# A nanobody on the RRM domain of NELF-E

The starting design is a 123-residue nanobody set against a helix and a strand of the RRM domain of human negative elongation factor E (NELF-E). All structures here are computed, and every verdict on binding comes from calculation rather than experiment.

Target: NTLYVYGEDMTPTLLRGAFSPFGNIIDLSMDPPRNCAFVTYEKMESADQAVAELNGTQVESVQLKVNIARK

Starting nanobody: QVQLQESGGGLVQAGGSLRLSCAASGRTSGIYAMGWFRQAPGKEREFVTAILLSSGTTNYADSVKGRFTISRDNAKNTAYLQMNSLKPEDTAVYYCAGLGRPEGYIRIIRFYWGQGTQVTVSS

The predicted pose of the binder on its target:
């Protein structure tokens, strides 16, 4: 239920705004030097919905790639 | 092409309640989520709550869970924030936010912001 998110110049506001509608976020971790972030939802359905709606979209000026994280 | 108009802010004593409204107008068919952020003096704008317009799914920041409730009226293109058990630390400018796809651009998502409404909670 953790997403890998890639995008240049992502901000916490952009991530919270774009990802919060799909479900409760229990962790959000950003790695600005690598232009990526990890978003962990409480429920897996939320993660699936976020991938479906956001992967391959441009949010504001940021082109997003969104996938389920594999660890 | 999308305007968000907020109302309902004001001064209230601690423990009190307040209800904010945010009406969306213009080309609203692409908006799929609405929510609220807030900004206190000297602090960054922080997420408060959001609602997914199609399903009614809601999400809350931990600091407001159990006290705030977001709802929507799709017929009026309006979101509401019921704020109960208010605390002095809830004092902030509350900004309505909308998230949507501009007409004709299915791969683009934009944020739309309201002007902000002041909420002041006195002790």
């Amino acid at each position: 239920n953790t997403l890998y998110v890639y995008g240049e110049d992502m901000t916490p506001t952009l991530l919270r705004g774009a990802f919060s509608p799909f479900g409760n976020i229990i962790d959000l971790s950003m790695d600005p030097p690598r232009n990526c972030a990890f978003v962990t939802y409480e429920k897996m359905e939320s993660a699936d919905q976020a991938v479906a709606e956001l992967n391959g979209t441009q949010v504001e000026s940021v082109q997003l790639k969104v996938n389920i994280a594999r660890k | 092409q999308v305007q968000l108009q907020e109302s309902g802010g004001g001064l209230v004593q601690a423990g009190g309640s307040l209800r904010l409204s945010c009406a969306a107008s213009g080309r609203t068919s692409g908006i799929y989520a609405m929510g609220w952020f807030r900004q206190a003096p000297g602090k960054e704008r922080e997420f408060v709550t959001a609602i997914l317009l199609s399903s009614g799914t809601t999400n809350y920041a931990d600091s407001v869970k159990g006290r705030f409730t977001i709802s929507r009226d799709n017929a009026k293109n309006t979101a509401y924030l019921q704020m109960n058990s208010l605390k002095p630390e809830d004092t902030a400018v509350y900004y309505c936010a909308g998230l949507g796809r501009p007409e004709g651009y299915i791969r683009i998502i934009r944020f739309y912001w309201g002007q902000g409404t002041q909420v002041t909670v006195s002790s």

Numbering runs sequentially along each chain, not by an antibody scheme. The nanobody's CDR1 and CDR2 loops gather around target Pro21, while framework residues Phe37, Phe47 and Trp113 cover the same helix. CDR3 pairs backbone to backbone with target Gln58 and Glu60, and its Arg101 forms a salt bridge with target Glu53. All mutations are in the nanobody, and each mutant is built from and compared with the best design so far.

## CDR3 and the rim of target Pro21

Q: Leu99 rests on target Ala18, Arg107 hydrogen-bonds to target Gly56 and Gln58, and Arg110 grazes target Glu60. What happens with leucine 99 to tyrosine, arginine 107 to histidine and arginine 110 to glutamate?

A: Predicted binding is reduced, and no reliable pose emerges. Glu110 might repel target Glu60, though any of the mutations could be responsible.

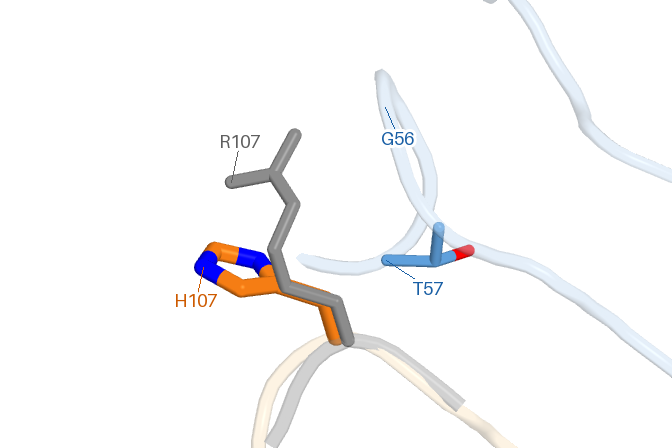
Arginine 107 to histidine near target Gly56 and Thr57, with the old side chain gray, the new one orange and target residues blue. The close-ups each come from a single predicted structure, whose polar contacts are dashed; the discussion ignores those that don't recur across predictions.

Q: Leu52 lies against target Pro21. What about leucine 52 to methionine with leucine 99 to arginine?

A: This mutant is expected to be a weaker binder and cannot be placed confidently. A long, charged arginine may fit poorly beside target Ala18, but its effect is not isolated.

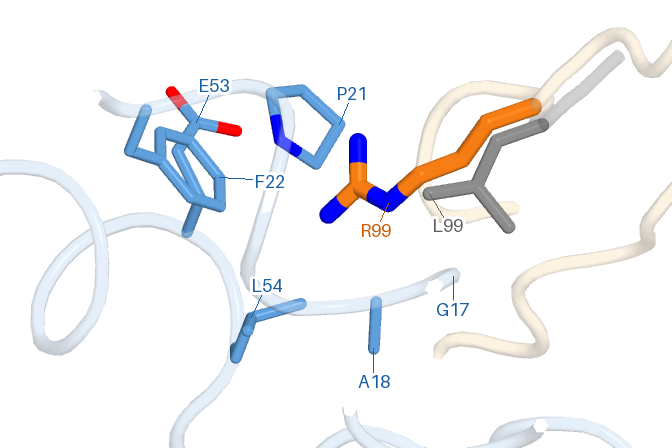
Leucine 99 to arginine near target Gly17, Ala18 and Glu53.

Q: How does leucine 52 to proline fare at that Pro21 contact?

A: Predicted binding is essentially unchanged. Pro52 only brushes target Pro21, but nanobody Tyr32 now meets that ring, perhaps compensating. The starting design stays.

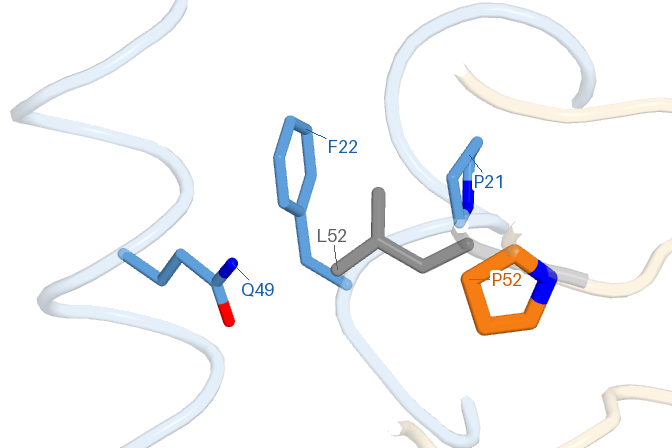
Leucine 52 to proline near target Pro21 and Phe22.

Q: Ala33 touches target Pro21, Ile108 skims target Gln58, and Ile109 pairs with the target strand while covering its Thr57 and Val59. What follows from alanine 33 to proline, isoleucine 108 to asparagine and isoleucine 109 to threonine?

A: The combination is predicted to diminish binding, leaving the pose uncertain. Proline could distort CDR1, or the polar replacements could weaken CDR3's packing.

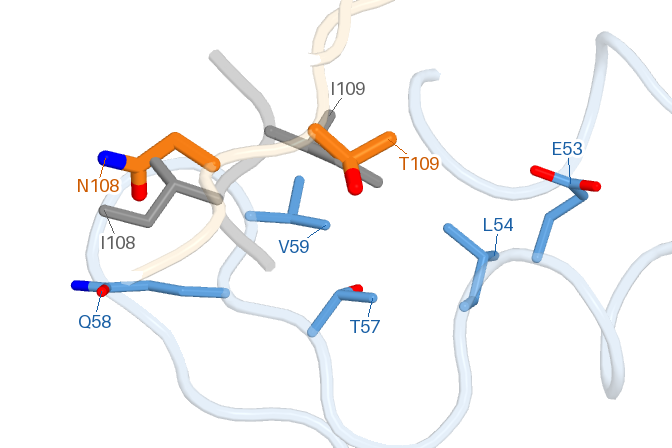
Isoleucine 108 to asparagine and isoleucine 109 to threonine near target Thr57, Gln58 and Val59.

## Between the target's helix and strand

Q: Phe111 nestles among target Leu14, Gly17, Ala18, Val59 and Glu60. What does phenylalanine 111 to leucine do?

A: Predicted binding stays about level, and Phe111 is kept. Leu111 retains only Gly17 and Glu60, including the backbone hydrogen bond to the latter, so a smaller hydrophobic group apparently suffices.

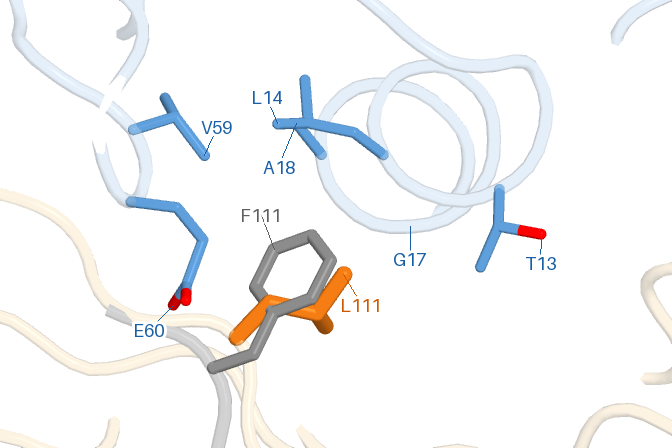
Phenylalanine 111 to leucine near target Leu14, Gly17, Val59 and Glu60.

Q: And phenylalanine 111 to asparagine, in the same spot?

A: A weaker binder is expected, with no dependable pose. Asparagine is close to leucine in size, so the likely problem is burying a polar amide against a greasy surface.

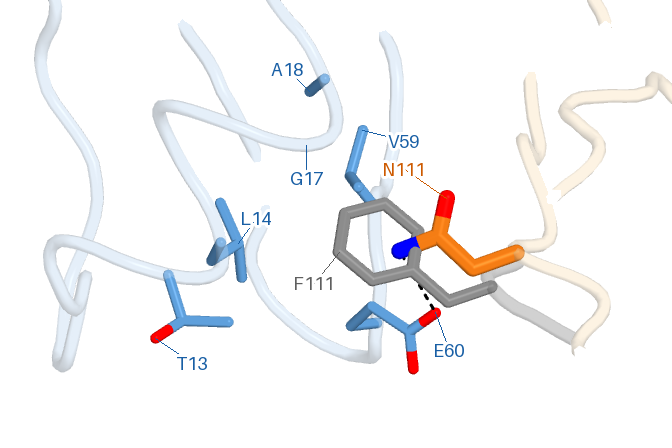
Phenylalanine 111 to asparagine near target Leu14, Ala18 and Val59.

Q: Leu99 meets target Ala18, and Ile109 meets target Thr57 through Glu60. What about leucine 99 to glutamine with isoleucine 109 to leucine?

A: Predicted binding is reduced. Gln99 makes only glancing contact with the helix, while Leu109 keeps target Gln58 and Val59 but loses Thr57 and the backbone bond to Glu60. Either loosening could matter.

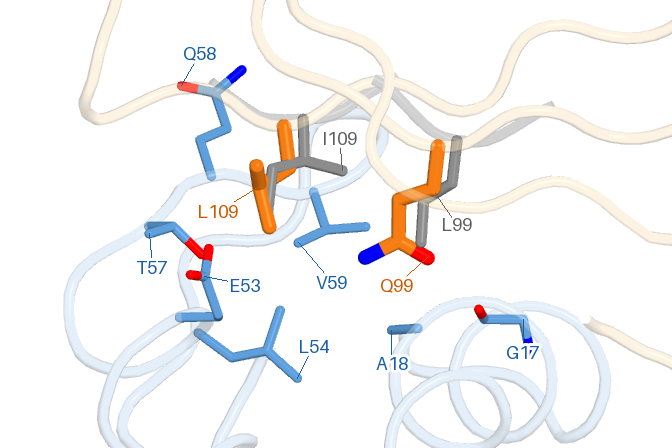
Leucine 99 to glutamine and isoleucine 109 to leucine near target Ala18, Gln58 and Val59.

Q: Nanobody Thr57 grazes target Pro21, Asn59 hydrogen-bonds to the backbone of target Ser20, Pro21 and Asn24, and Ile109 lines the strand. What comes of threonine 57 to isoleucine, asparagine 59 to leucine and isoleucine 109 to glutamine?

A: Predicted binding is sharply reduced, and the pose becomes unreliable. Leucine cannot make asparagine's side-chain hydrogen bonds and glutamine puts polarity beside target Val59, so both may contribute.

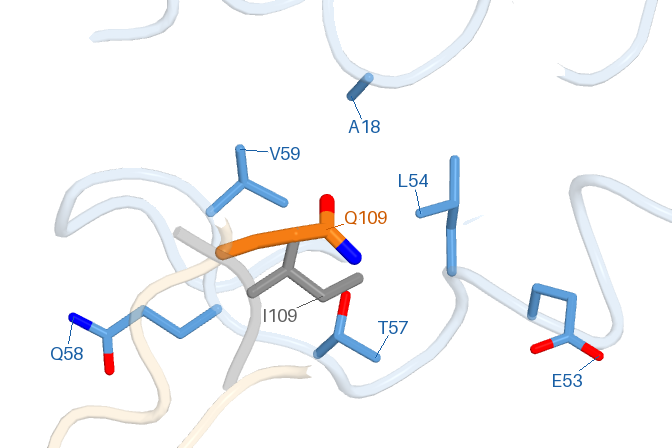
Isoleucine 109 to glutamine near target Thr57, Gln58 and Val59.

Q: Arg107, Ile109 and Phe111 all contact the target between Gly56 and Glu60. How about arginine 107 to histidine, isoleucine 109 to valine and phenylalanine 111 to glycine?

A: Together they are predicted to diminish binding, and no trustworthy pose results. Shrinking both hydrophobic residues plausibly leaves a gap over target Val59.

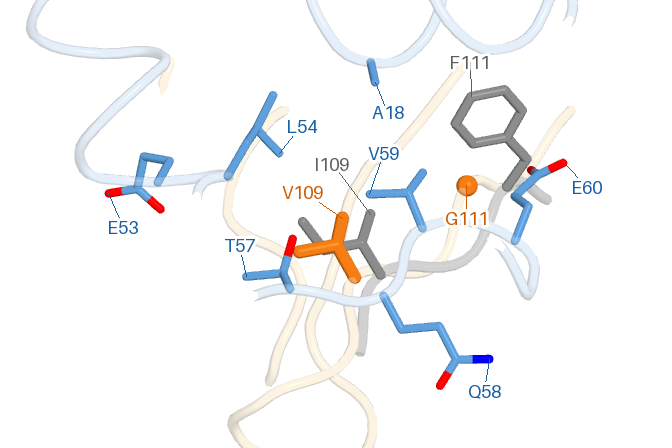
Isoleucine 109 to valine and phenylalanine 111 to glycine near target Ala18, Val59 and Glu60.

## Facing the Pro21 helix

Q: Ala33 and Ala50 both touch target Pro21. What happens with alanine 33 to tryptophan and alanine 50 to leucine?

A: The mutant is expected to be a weaker binder. Trp33 contacts target Pro21 and hydrogen-bonds to Gly17, and Leu50 meets target Ser20, but nanobody Asn59 loses its hold on target Pro21 and Gly23. The extra bulk may displace the helix.

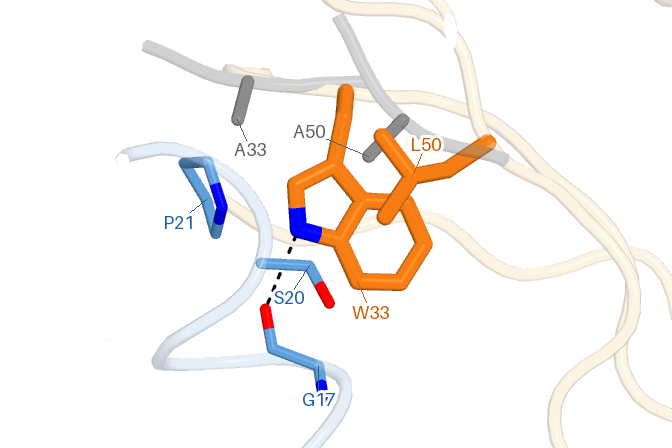
Alanine 33 to tryptophan and alanine 50 to leucine near target Gly17, Ser20 and Pro21.

Q: What does leucine 99 to methionine do alone, at the contact with target Ala18?

A: Predicted binding hardly moves, so the mutation is not kept. Met99 settles against target Gly17 and Pro21 instead, apparently an even trade.

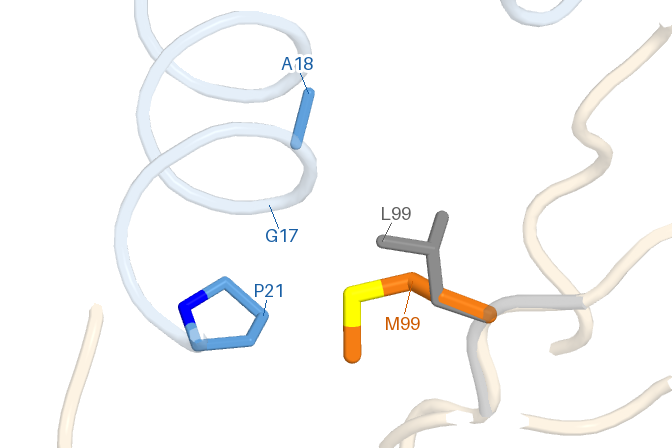
Leucine 99 to methionine near target Gly17, Ala18 and Pro21.

Q: Nanobody Thr58 has no lasting contact with the target. What about threonine 58 to alanine?

A: It is predicted to boost binding, and this mutant becomes the best design so far. Ala58 makes no lasting contact either, so the contacts do not explain the gain.

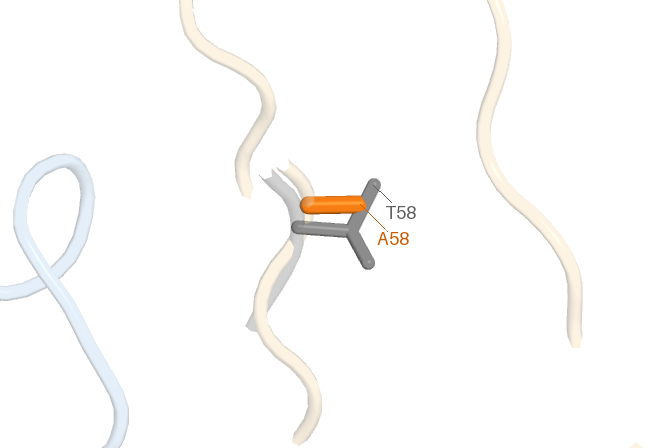
Threonine 58 to alanine, with no target residue close enough to draw.

## Along CDR3

Q: Leu99 now touches target Gly17 and Ala18, Arg107 bonds to target Asn55 and Gln58, and Ile108 skims Gln58. What follows from leucine 99 to asparagine, arginine 107 to histidine and isoleucine 108 to valine?

A: Predicted binding is improved, and all three carry forward. Asn99 hydrogen-bonds to the backbone of target Gly17, His107 keeps only the Gln58 pairing, and Val108 still skims Gln58. The new bond may help, but no mutation can be credited alone.

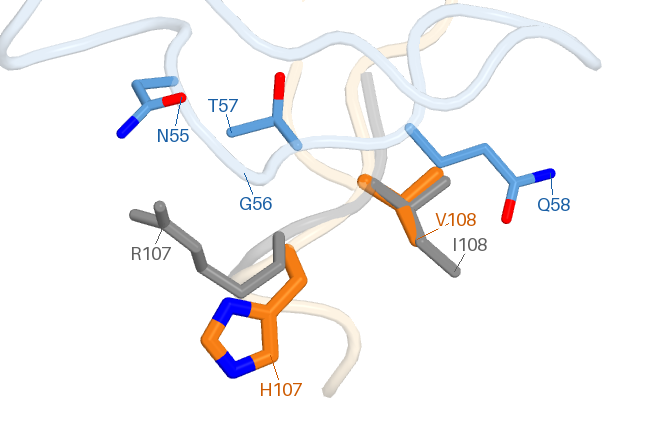
Arginine 107 to histidine and isoleucine 108 to valine near target Asn55 and Gln58.

Q: Ile106 has no persistent target contact, and His107 pairs with target Gln58. How do isoleucine 106 to proline and histidine 107 to arginine fare?

A: A stronger binder is expected, and both join the best design so far. Arg107 keeps the same backbone pairing and Pro106 adds no steady contact. Proline might stiffen the loop, though the contacts offer no explanation.

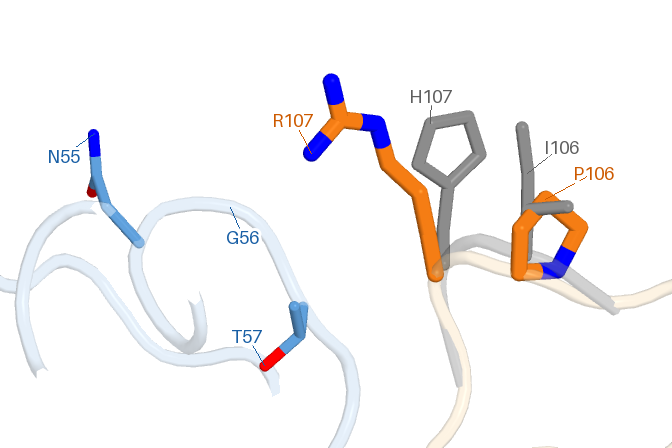
Isoleucine 106 to proline and histidine 107 to arginine near target Asn55, Gly56 and Thr57.

Q: Ala33 touches target Pro21, Arg107 pairs with target Gln58, and Phe111 sits between helix and strand. What about alanine 33 to proline, arginine 107 to valine and phenylalanine 111 to tyrosine?

A: Predicted binding is greatly reduced, with no convincing pose. A buried tyrosine hydroxyl or a proline in CDR1 could each be costly.

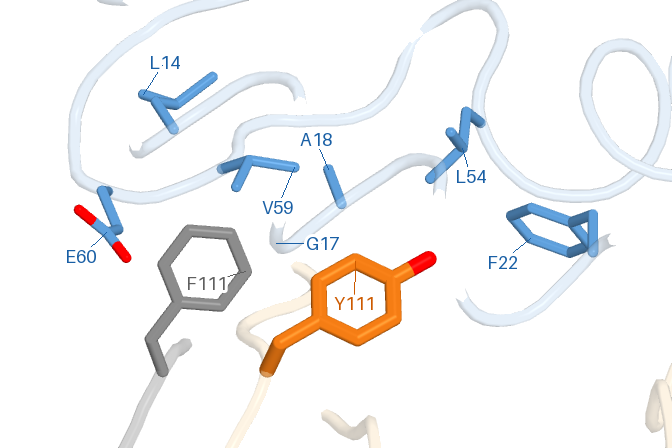
Phenylalanine 111 to tyrosine near target Leu14, Ala18 and Val59.

## Around target Pro21 and Phe22

Q: Tyr32 grazes target Phe22, and Leu52 rests on target Pro21. What comes of tyrosine 32 to leucine with leucine 52 to proline?

A: The pair is predicted to diminish binding. Leu32 has no steady contact, and Pro52 only brushes Pro21. Pro52 alone was neutral in the starting design, perhaps because Tyr32 could fill in.

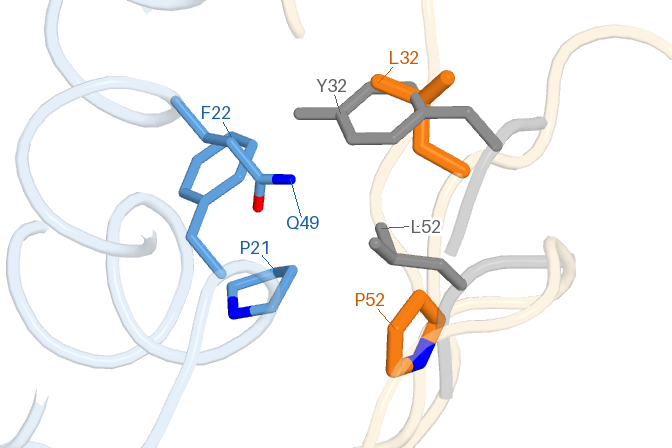
Tyrosine 32 to leucine and leucine 52 to proline near target Pro21 and Phe22.

Q: Tyr32 skims target Phe22, and Asn99 bonds to target Gly17. What about tyrosine 32 to leucine with asparagine 99 to isoleucine?

A: This is expected to be a weaker binder. Leu32 grazes target Glu53, and Ile99 touches target Gly17 and Pro21 without the hydrogen bond. Losing either the ring or the bond could account for it.

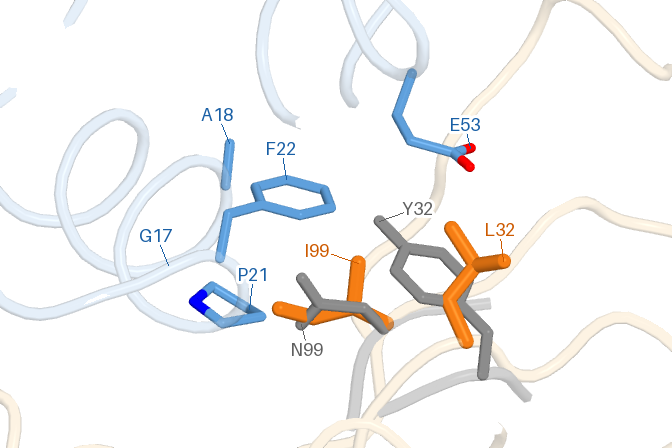
Tyrosine 32 to leucine and asparagine 99 to isoleucine near target Gly17, Pro21 and Phe22.

Q: Leu52 contacts target Pro21, and Ile109 covers target Val59. What happens with leucine 52 to isoleucine and isoleucine 109 to threonine?

A: Predicted binding is reduced by a wide margin. Ile52 hardly reaches Pro21, and nanobody Asn59 loses its bond to target Ser20. Thr109 keeps its backbone pairing but loses Val59, suggesting that pairing needs hydrophobic support.

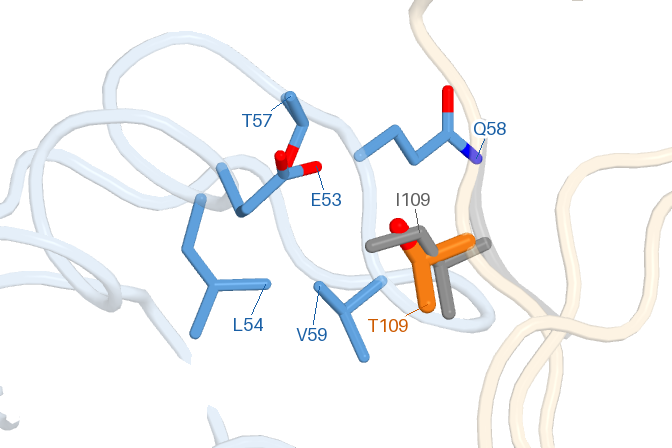
Isoleucine 109 to threonine near target Thr57, Gln58 and Val59.

## What this target wants

The best design overall carries Ala58, Asn99, Pro106 and Val108, with Arg107 restored. It is expected to be a far stronger binder than the start, though its modelled interface is only moderately confident.

Final nanobody: QVQLQESGGGLVQAGGSLRLSCAASGRTSGIYAMGWFRQAPGKEREFVTAILLSSGTANYADSVKGRFTISRDNAKNTAYLQMNSLKPEDTAVYYCAGNGRPEGYPRVIRFYWGQGTQVTVSS

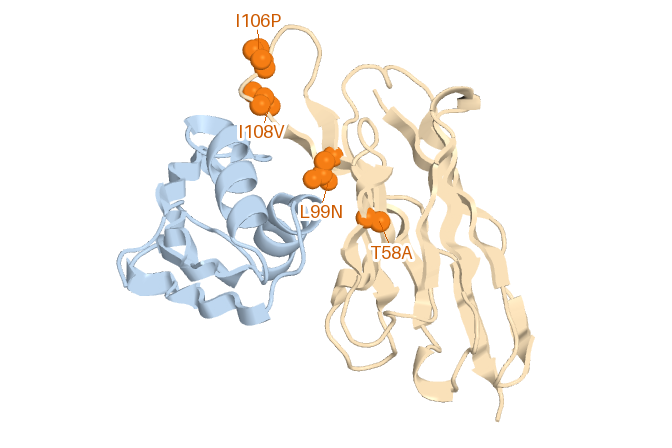
The final complex, with the target pale blue, the nanobody pale orange and side chains that differ from the start as orange spheres.

The predictions favor a CDR3 that pairs with the backbone of target Gln58 and Glu60, backed by hydrophobic side chains. Nanobody Ile109 covers target Val59, and every mutant replacing it fares worse, although always alongside other mutations. Position 111 takes phenylalanine or leucine. Arg101 keeps its salt bridge to target Glu53, but is never varied.

On the helix, the predictions favor small residues at nanobody positions 33 and 50, with Leu52 against target Pro21 and Tyr32 nearby. Asn59 and Asn99 supply short polar side chains that bond to the target backbone, and the framework aromatics provide cover. The designs that score best avoid polar residues at 109 and 111, and added bulk or a proline at 33, though only the cost of Asn111 is shown in isolation.